Engineer: The target is a bacterial dihydroorotate dehydrogenase: MTDERTKMNATIYKIVPALLWQEARRAGQFAGAPIDLADGFIHFSTHDQVAETAARHFEGQTDLLLVAVDADALGDKLVYEPSRGGALFPHLYAPLTLDAVRWEKPLPLGADGKHIFPELAP

The starting design is an 82-residue minibinder: RVNRYFRRKRRRFLRFLEVFLFYLRHAFKRGDFEFAYRLIQYYAKNFRQFLRDLFGEGEDEEDYYYRFRRRRRRRRRRRRRQ

Co-folded model of the target and the binder:
Amino acid sequence: MTDERTKMNATIYKIVPALLWQEARRAGQFAGAPIDLADGFIHFSTHDQVAETAARHFEGQTDLLLVAVDADALGDKLVYEPSRGGALFPHLYAPLTLDAVRWEKPLPLGADGKHIFPELAP
Amino acid sequence: RVNRYFRRKRRRFLRFLEVFLFYLRHAFKRGDFEFAYRLIQYYAKNFRQFLRDLFGEGEDEEDYYYRFRRRRRRRRRRRRRQ
Repeated sequence: MTDERTKMNATIYKIVPALLWQEARRAGQFAGAPIDLADGFIHFSTHDQVAETAARHFEGQTDLLLVAVDADALGDKLVYEPSRGGALFPHLYAPLTLDAVRWEKPLPLGADGKHIFPELAP
Repeated sequence: RVNRYFRRKRRRFLRFLEVFLFYLRHAFKRGDFEFAYRLIQYYAKNFRQFLRDLFGEGEDEEDYYYRFRRRRRRRRRRRRRQ
């Protein structure tokens, strides 16, 4: 059975400036970073996409958090759509409510200019 | 004769401002002026890129694969130019 599920990962990830996340915690939901607001949905990455996301869009940036999110908790507003390189990326067409967050951890910049990721679940 | 494309862009632009002002107002209300300044700096720094993203000019490969790829075929801002 090769059912192509609309959700292929139990955990998905968002790299977010700590400054924005602080306000999201106060509000009880994350409305989106500037790019999300421009596109009309919140961008996420899977465990095997997020390192490239960091390299392409967050190069050299500090004060970032990696936010791990329970994809199943997001319901049908989370859809996988073609994006970078034709690969499917998770896109959320709603604000991210904090009850879907599994954890949030610092995403520090290493000495080689690459961010240091914690262990990621598929 | 308002184009749905432009109404969507306007709505997203206004939403960006709304989010920024909401965060800024809350920082001021709690007296955290240093944080408010950092918010202003962050949004100012990202404003130009936000406008580029909003008006769909990343038809280029590299950029904007956070974005829908088809979009790059449709020239930025130029709806039906030329």

Where do they meet?

Analyst: Mainly along the target's helices, at nonpolar Leu19, Leu20, Ala27, Pro34, Ile35, Leu37 and Ala38 and charged Glu23, Arg26 and Asp39, with Pro17 on a strand and Gly40, Phe41 and His43 in loops. The complexes are modelled, so structures and outcomes alike are predictions, not measurements.

Engineer: What happens with R12K and L54I in the binder?

Analyst: Arg12, in helix 1, hydrogen-bonds to the backbone of the target's Ala38 and Asp39 and touches Gly40. Leu54, in helix 2, rests on Ala38. The modelled interface deteriorates sharply. Lys12 bonds only to Ala38, which Ile54 also touches, but the binder shifts, separating its Phe16 from Leu37 and its Phe50 from Pro34. Losing that nonpolar packing may explain the drop.

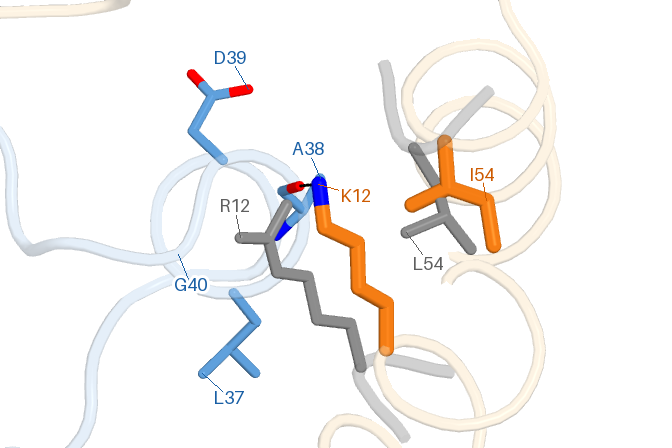
R12K and L54I near the target's Leu37, Ala38, Asp39 and Gly40, with old side chains gray, new ones orange and target residues blue. Dashes in these pictures mark polar contacts in a single prediction; the text follows the consensus of the predictions, so the two can differ.

Engineer: And R12N with R38L?

Analyst: This changes Arg12 again, plus helix 2's Arg38, which lies against the target's Leu19. The pair is expected to enhance affinity and becomes the working design. In a shifted pose, Asn12 keeps the bond to Ala38's backbone, so the one to Asp39 seems dispensable. Leu38 only grazes Leu19. Removing charge beside a leucine may help, but neither mutation can be credited alone.

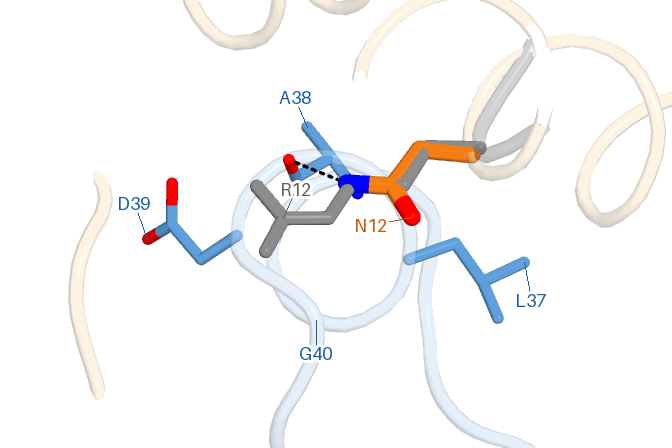
R12N beside the target's Leu37, Ala38, Asp39 and Gly40.

Engineer: What about F50S and R79L?

Analyst: Phe50, in helix 2, covers the target's Pro34, Leu37 and Ala38, while Arg79, in helix 4, has no lasting contact. The predicted loss is large, and the model cannot place the binder reliably. F50S is the likelier cause, since a small polar serine would leave that hydrophobic patch uncovered.

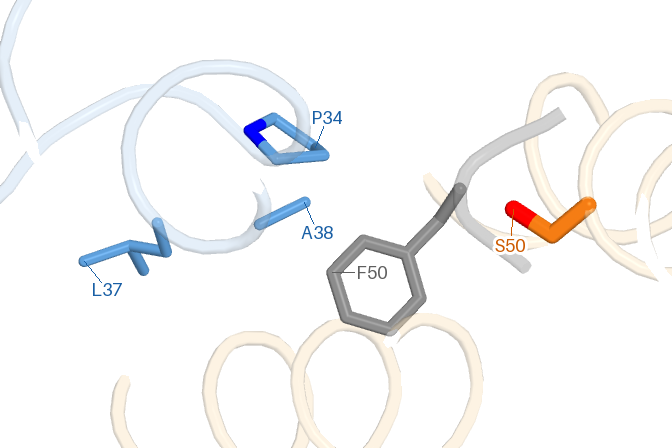
F50S with the target's Pro34, Leu37 and Ala38.

Engineer: How do Y23A and F35A fare?

Analyst: Helix 1's Tyr23 touches the target's Leu20 and Glu23, and helix 2's Phe35 touches Leu19, Gln22 and Glu23. The modelled interface improves, making this the working design. Ala23 still meets Glu23, Ala35 brushes Leu19 and Glu23, and the binder's Leu38 now sits properly against Leu19. Removing the rings may let the helices settle more comfortably, though the mutations' shares are unknown.

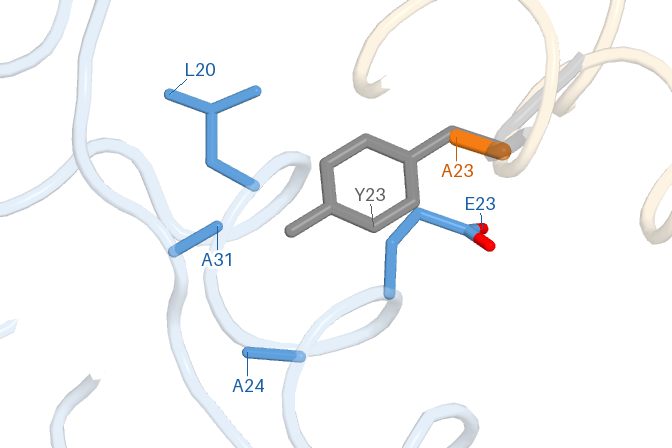
Y23A among the target's Leu20, Glu23, Ala24 and Ala31.

Engineer: What do N46F and Y65S do?

Analyst: Asn46, in helix 2, touches the target's Pro34. Tyr65, in helix 3, has no stable contact in the working design. This design is much less likely to bind, by the model. Phe46 still meets Pro34, the binder's Tyr43 reaches it too, and Ser65 hydrogen-bonds to Asp39. However, the binder's Tyr42, Asp53 and Leu54 come away from Leu19, Ile35 and Ala38, respectively. The bulkier Phe46 may displace helix 2, though Y65S could contribute.

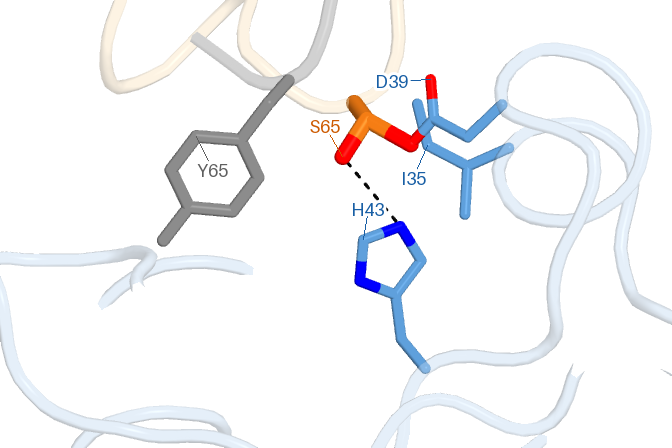
Y65S near the target's Ile35, Asp39 and His43, with the old binder overlaid on the new pose.

Engineer: Do E59Q and R80A make a difference?

Analyst: Glu59 and Arg80 lie in binder loops, neither holding on to the target. The pair is predicted to be harmless, but the working design stays. Although the pose moves, neither replacement finds a partner, so these charges seem to matter little.

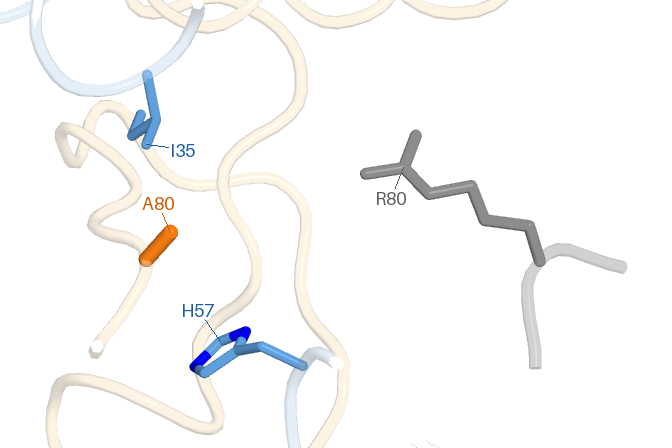
R80A with the target's Ile35 and His57, the old binder overlaid on the new pose.

Engineer: And F16Y with R69Y?

Analyst: Phe16, in helix 1, lies against the target's Pro34 and Leu37, and helix 3's Arg69 now has no steady partner. Predicted affinity is about the same, so neither is kept. Tyr16 preserves the ring and its contacts, apparently with room for the hydroxyl, while Tyr69 engages nothing consistently.

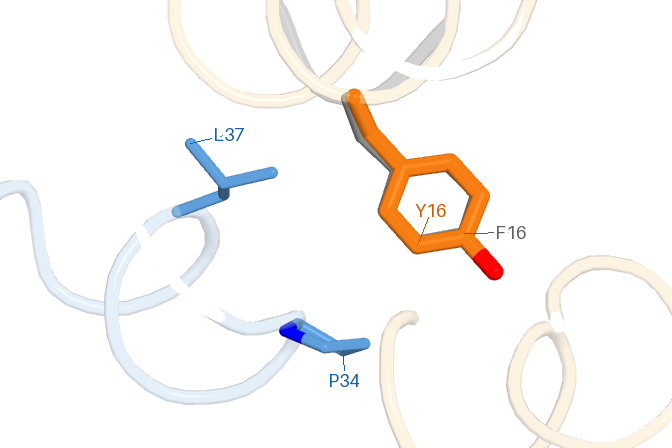
F16Y beside the target's Pro34 and Leu37.

Engineer: What about F16L with L38I?

Analyst: These replace the ring on the target's Pro34 and Leu37 and the leucine on Leu19. They are expected to reduce affinity greatly, and no dependable complex emerges. Leucine lacks the ring's broad face, and isoleucine branches closer to the backbone, so either could spoil the fit despite being hydrophobic.

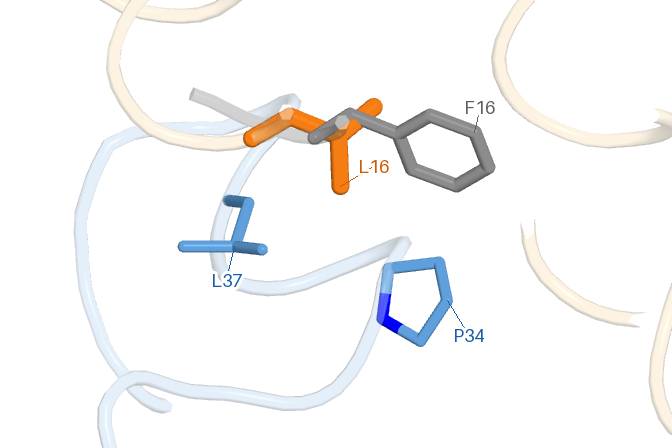
F16L with the target's Pro34 and Leu37.

Engineer: How about R70Y and R71A?

Analyst: Both arginines sit in a binder loop without persistent target contacts. The modelled interface is about as good as before, and the working design stands. The pose shifts, but Tyr70 and Ala71 are equally unengaged, which probably explains the tolerance.

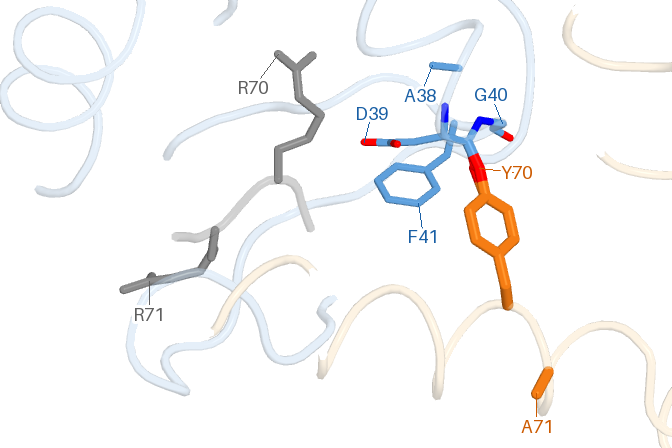
R70Y and R71A with the target's Ala38, Asp39, Gly40 and Phe41, the old binder overlaid on the new pose.

Engineer: What comes of A35S and R69V?

Analyst: The binder's Ala35 skims the target's Leu19 and Glu23, while Arg69 is free. There is no clear predicted gain or loss, and neither carries forward. Ser35 just brushes Leu19 and Val69 stays free. Position 35 seems to accept a small side chain, polar or not.

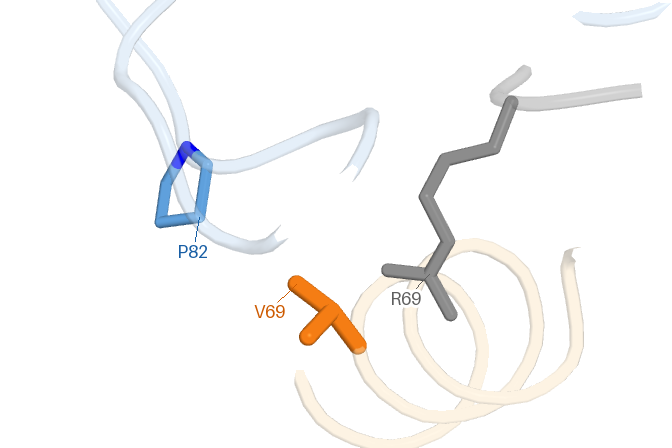
R69V with the target's Pro82, the old binder overlaid on the new pose.

Engineer: And L38W with D53M?

Analyst: In helix 2, Leu38 touches the target's Leu19 and Asp53 touches Ile35. The pair is predicted to be harmful. Trp38 spreads across Pro17, Leu19 and Leu20, and Met53 stays on Ile35, but the binder's Leu39 and Tyr42 lose Leu19 and its Phe50 loses Pro34. The large indole may win its contacts by pushing its neighbors away, although D53M could share responsibility.

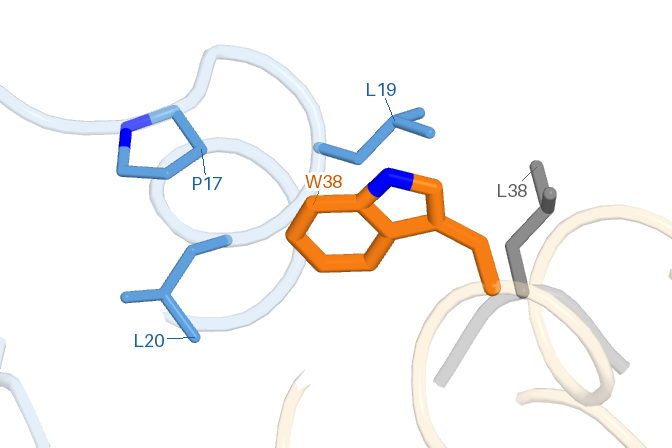
L38W against the target's Pro17, Leu19 and Leu20.

Engineer: What happens with R30K and R71Q?

Analyst: Arg30, in helix 1, forms a salt bridge with the target's Glu23 and leans on Arg26 despite their like charges. Arg71 has no regular partner. A large predicted loss follows, with the binder's placement uncertain. Since position 71 tolerated alanine, R30K is the main suspect. Lysine keeps the charge but lacks the flat guanidinium group that may both bridge to Glu23 and stack with Arg26.

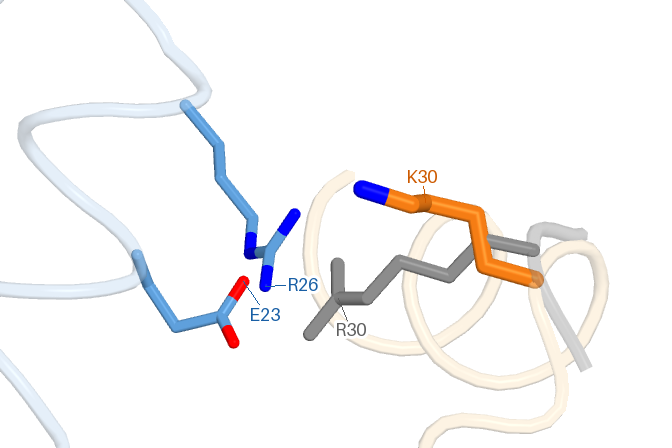
R30K near the target's Glu23 and Arg26, with the variant overlaid on the earlier design's pose.

Engineer: What about F68R and R69W?

Analyst: In helix 3, Phe68 touches the target's His43 and Arg69 is unengaged. By the model, binding is about as likely as before, so the working design remains. Neither new residue makes a lasting contact, suggesting that the His43 contact is expendable.

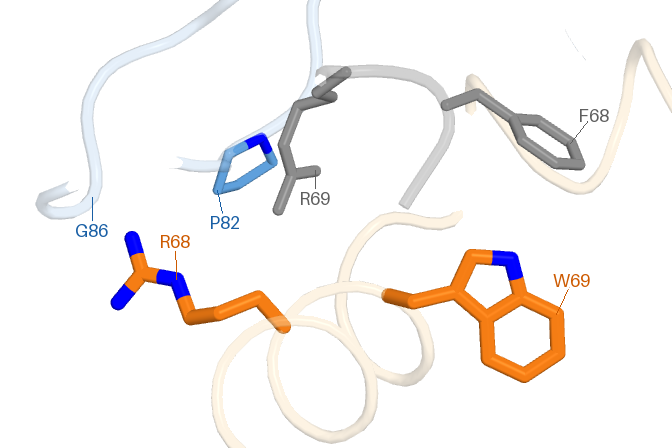
F68R and R69W with the target's Pro82 and Gly86, the old binder overlaid on the new pose.

Engineer: How do V19I and Y65N do?

Analyst: The binder's Val19, in helix 1, nestles against the target's Leu37, while Tyr65 has no fixed partner. The modelled interface deteriorates severely, leaving no trustworthy pose. Isoleucine's extra carbon may crowd a tight spot. Still, the earlier design that replaced Tyr65 also fell, so that residue may matter in ways its contacts don't show.

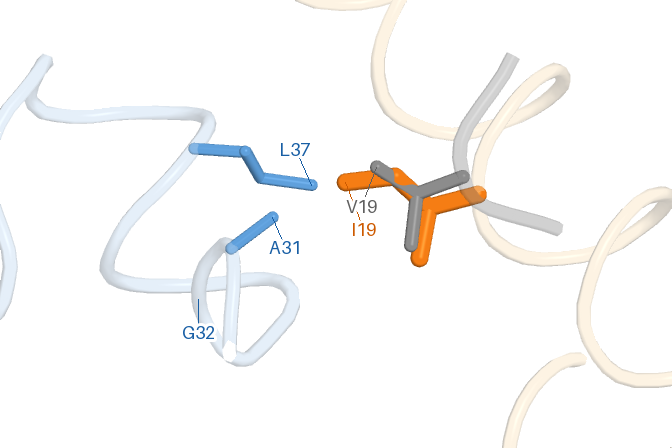
V19I near the target's Ala31, Gly32 and Leu37.

Engineer: And V19L with L39S?

Analyst: Val19 meets the target's Leu37, and helix 2's Leu39 contacts Leu19 and Glu23. This design is expected to reduce affinity steeply, and the model settles on no convincing arrangement. Leucine could overfill valine's space, while serine would take hydrophobic cover from the target's Leu19. Either might be enough.

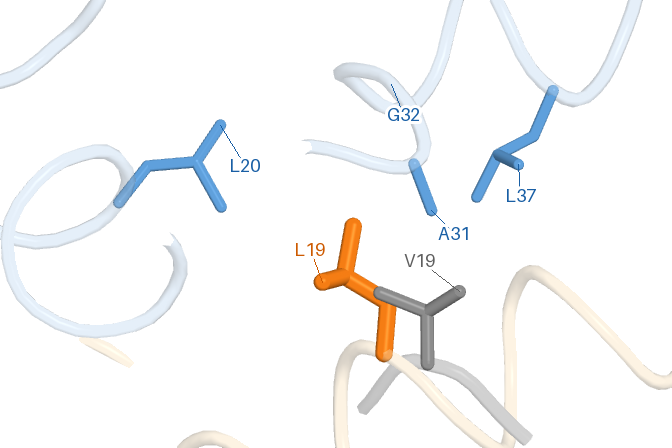
V19L among the target's Leu20, Ala31, Gly32 and Leu37.

Engineer: What do L39A and F68Y give?

Analyst: They alter the leucine on the target's Leu19 and Glu23 and the ring on His43. The pair is predicted to be very harmful, with no reliable docking. Position 68 tolerated arginine, so L39A is the likelier cause. Like serine, alanine is probably too short to replace leucine's packing.

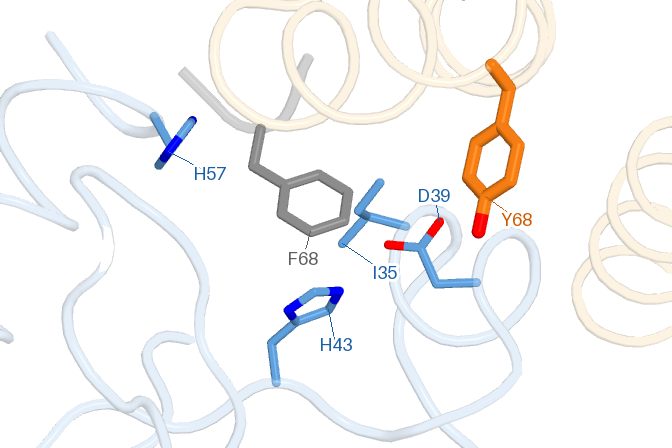
F68Y near the target's Ile35, Asp39, His43 and His57, with the variant overlaid on the earlier design's pose.

Engineer: How about N12D and V19Y?

Analyst: The binder's Asn12 hydrogen-bonds to the backbone of the target's Ala38, and Val19 touches Leu37. Binding is far less likely, by the model, and the pose is unresolved. Aspartate lacks asparagine's hydrogen-bond donor and brings negative charge near the target's Asp39. Tyrosine may be too big, consistent with the other enlargements of Val19.

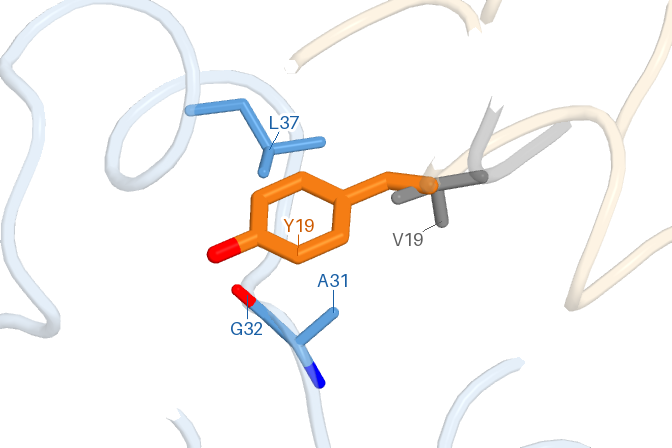
V19Y near the target's Ala31, Gly32 and Leu37, with the variant overlaid on the earlier design's pose.

Engineer: And F16L with Y64E?

Analyst: Phe16 covers the target's Pro34 and Leu37, while helix 3's Tyr64 lightly touches Asp39 and Phe41. The predicted loss is heavy, and the binder has no well-defined position. Both designs with F16L fall while tyrosine is tolerated, suggesting that position 16 needs a ring. Glu64 might also repel Asp39.

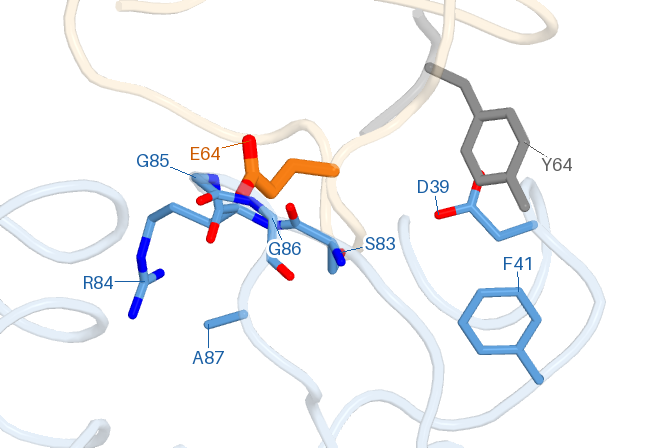
Y64E near the target's Asp39, Phe41 and Ser83 to Ala87, with the variant overlaid on the earlier design's pose.

Engineer: Which design is best overall?

Analyst: The one carrying R12N, Y23A, F35A and R38L, which has a confidently modelled interface and a large predicted gain over the start: RVNRYFRRKRRNFLRFLEVFLFALRHAFKRGDFEAAYLLIQYYAKNFRQFLRDLFGEGEDEEDYYYRFRRRRRRRRRRRRRQ

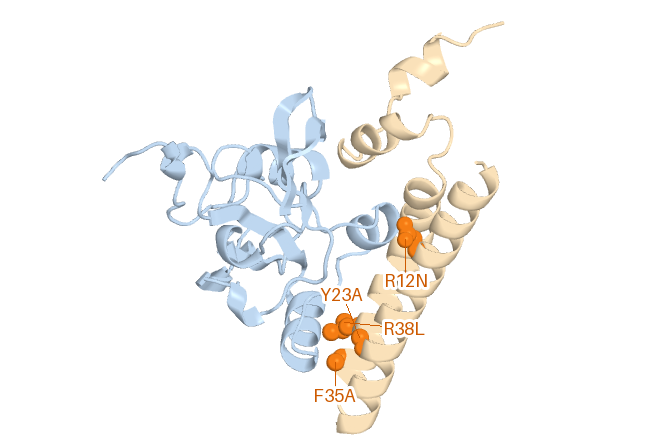
The whole final complex, with the target pale blue, the binder pale orange and side chains that differ from the start as orange spheres.

Engineer: What does this target want from a binder?

Analyst: The predictions favor closely fitted nonpolar packing from helices 1 and 2, though paired mutations make each position's role an inference. Over the target's Pro34, Leu37 and Ala38, they favor binder rings at 16 and 50 and a compact valine at 19. Against the target's Leu19, they favor leucines at 38 and 39, with small residues nearby at 23 and 35. The binder's Tyr42 spans both patches, though it was never varied. The favored polar contacts are Asn12 to the backbone of the target's Ala38 and Arg30 to its Glu23.

Binder positions 59, 68 to 71 and 80 appear tolerant. The predictions argue against enlarging 19, shrinking 16, 39 or 50, and putting bulky rings at 38 or 46. They also suggest caution with Tyr64, Tyr65, lysine or aspartate at 12, and seemingly mild swaps such as R30K or L54I. A new contact appears to be a poor trade when it displaces the surrounding packing.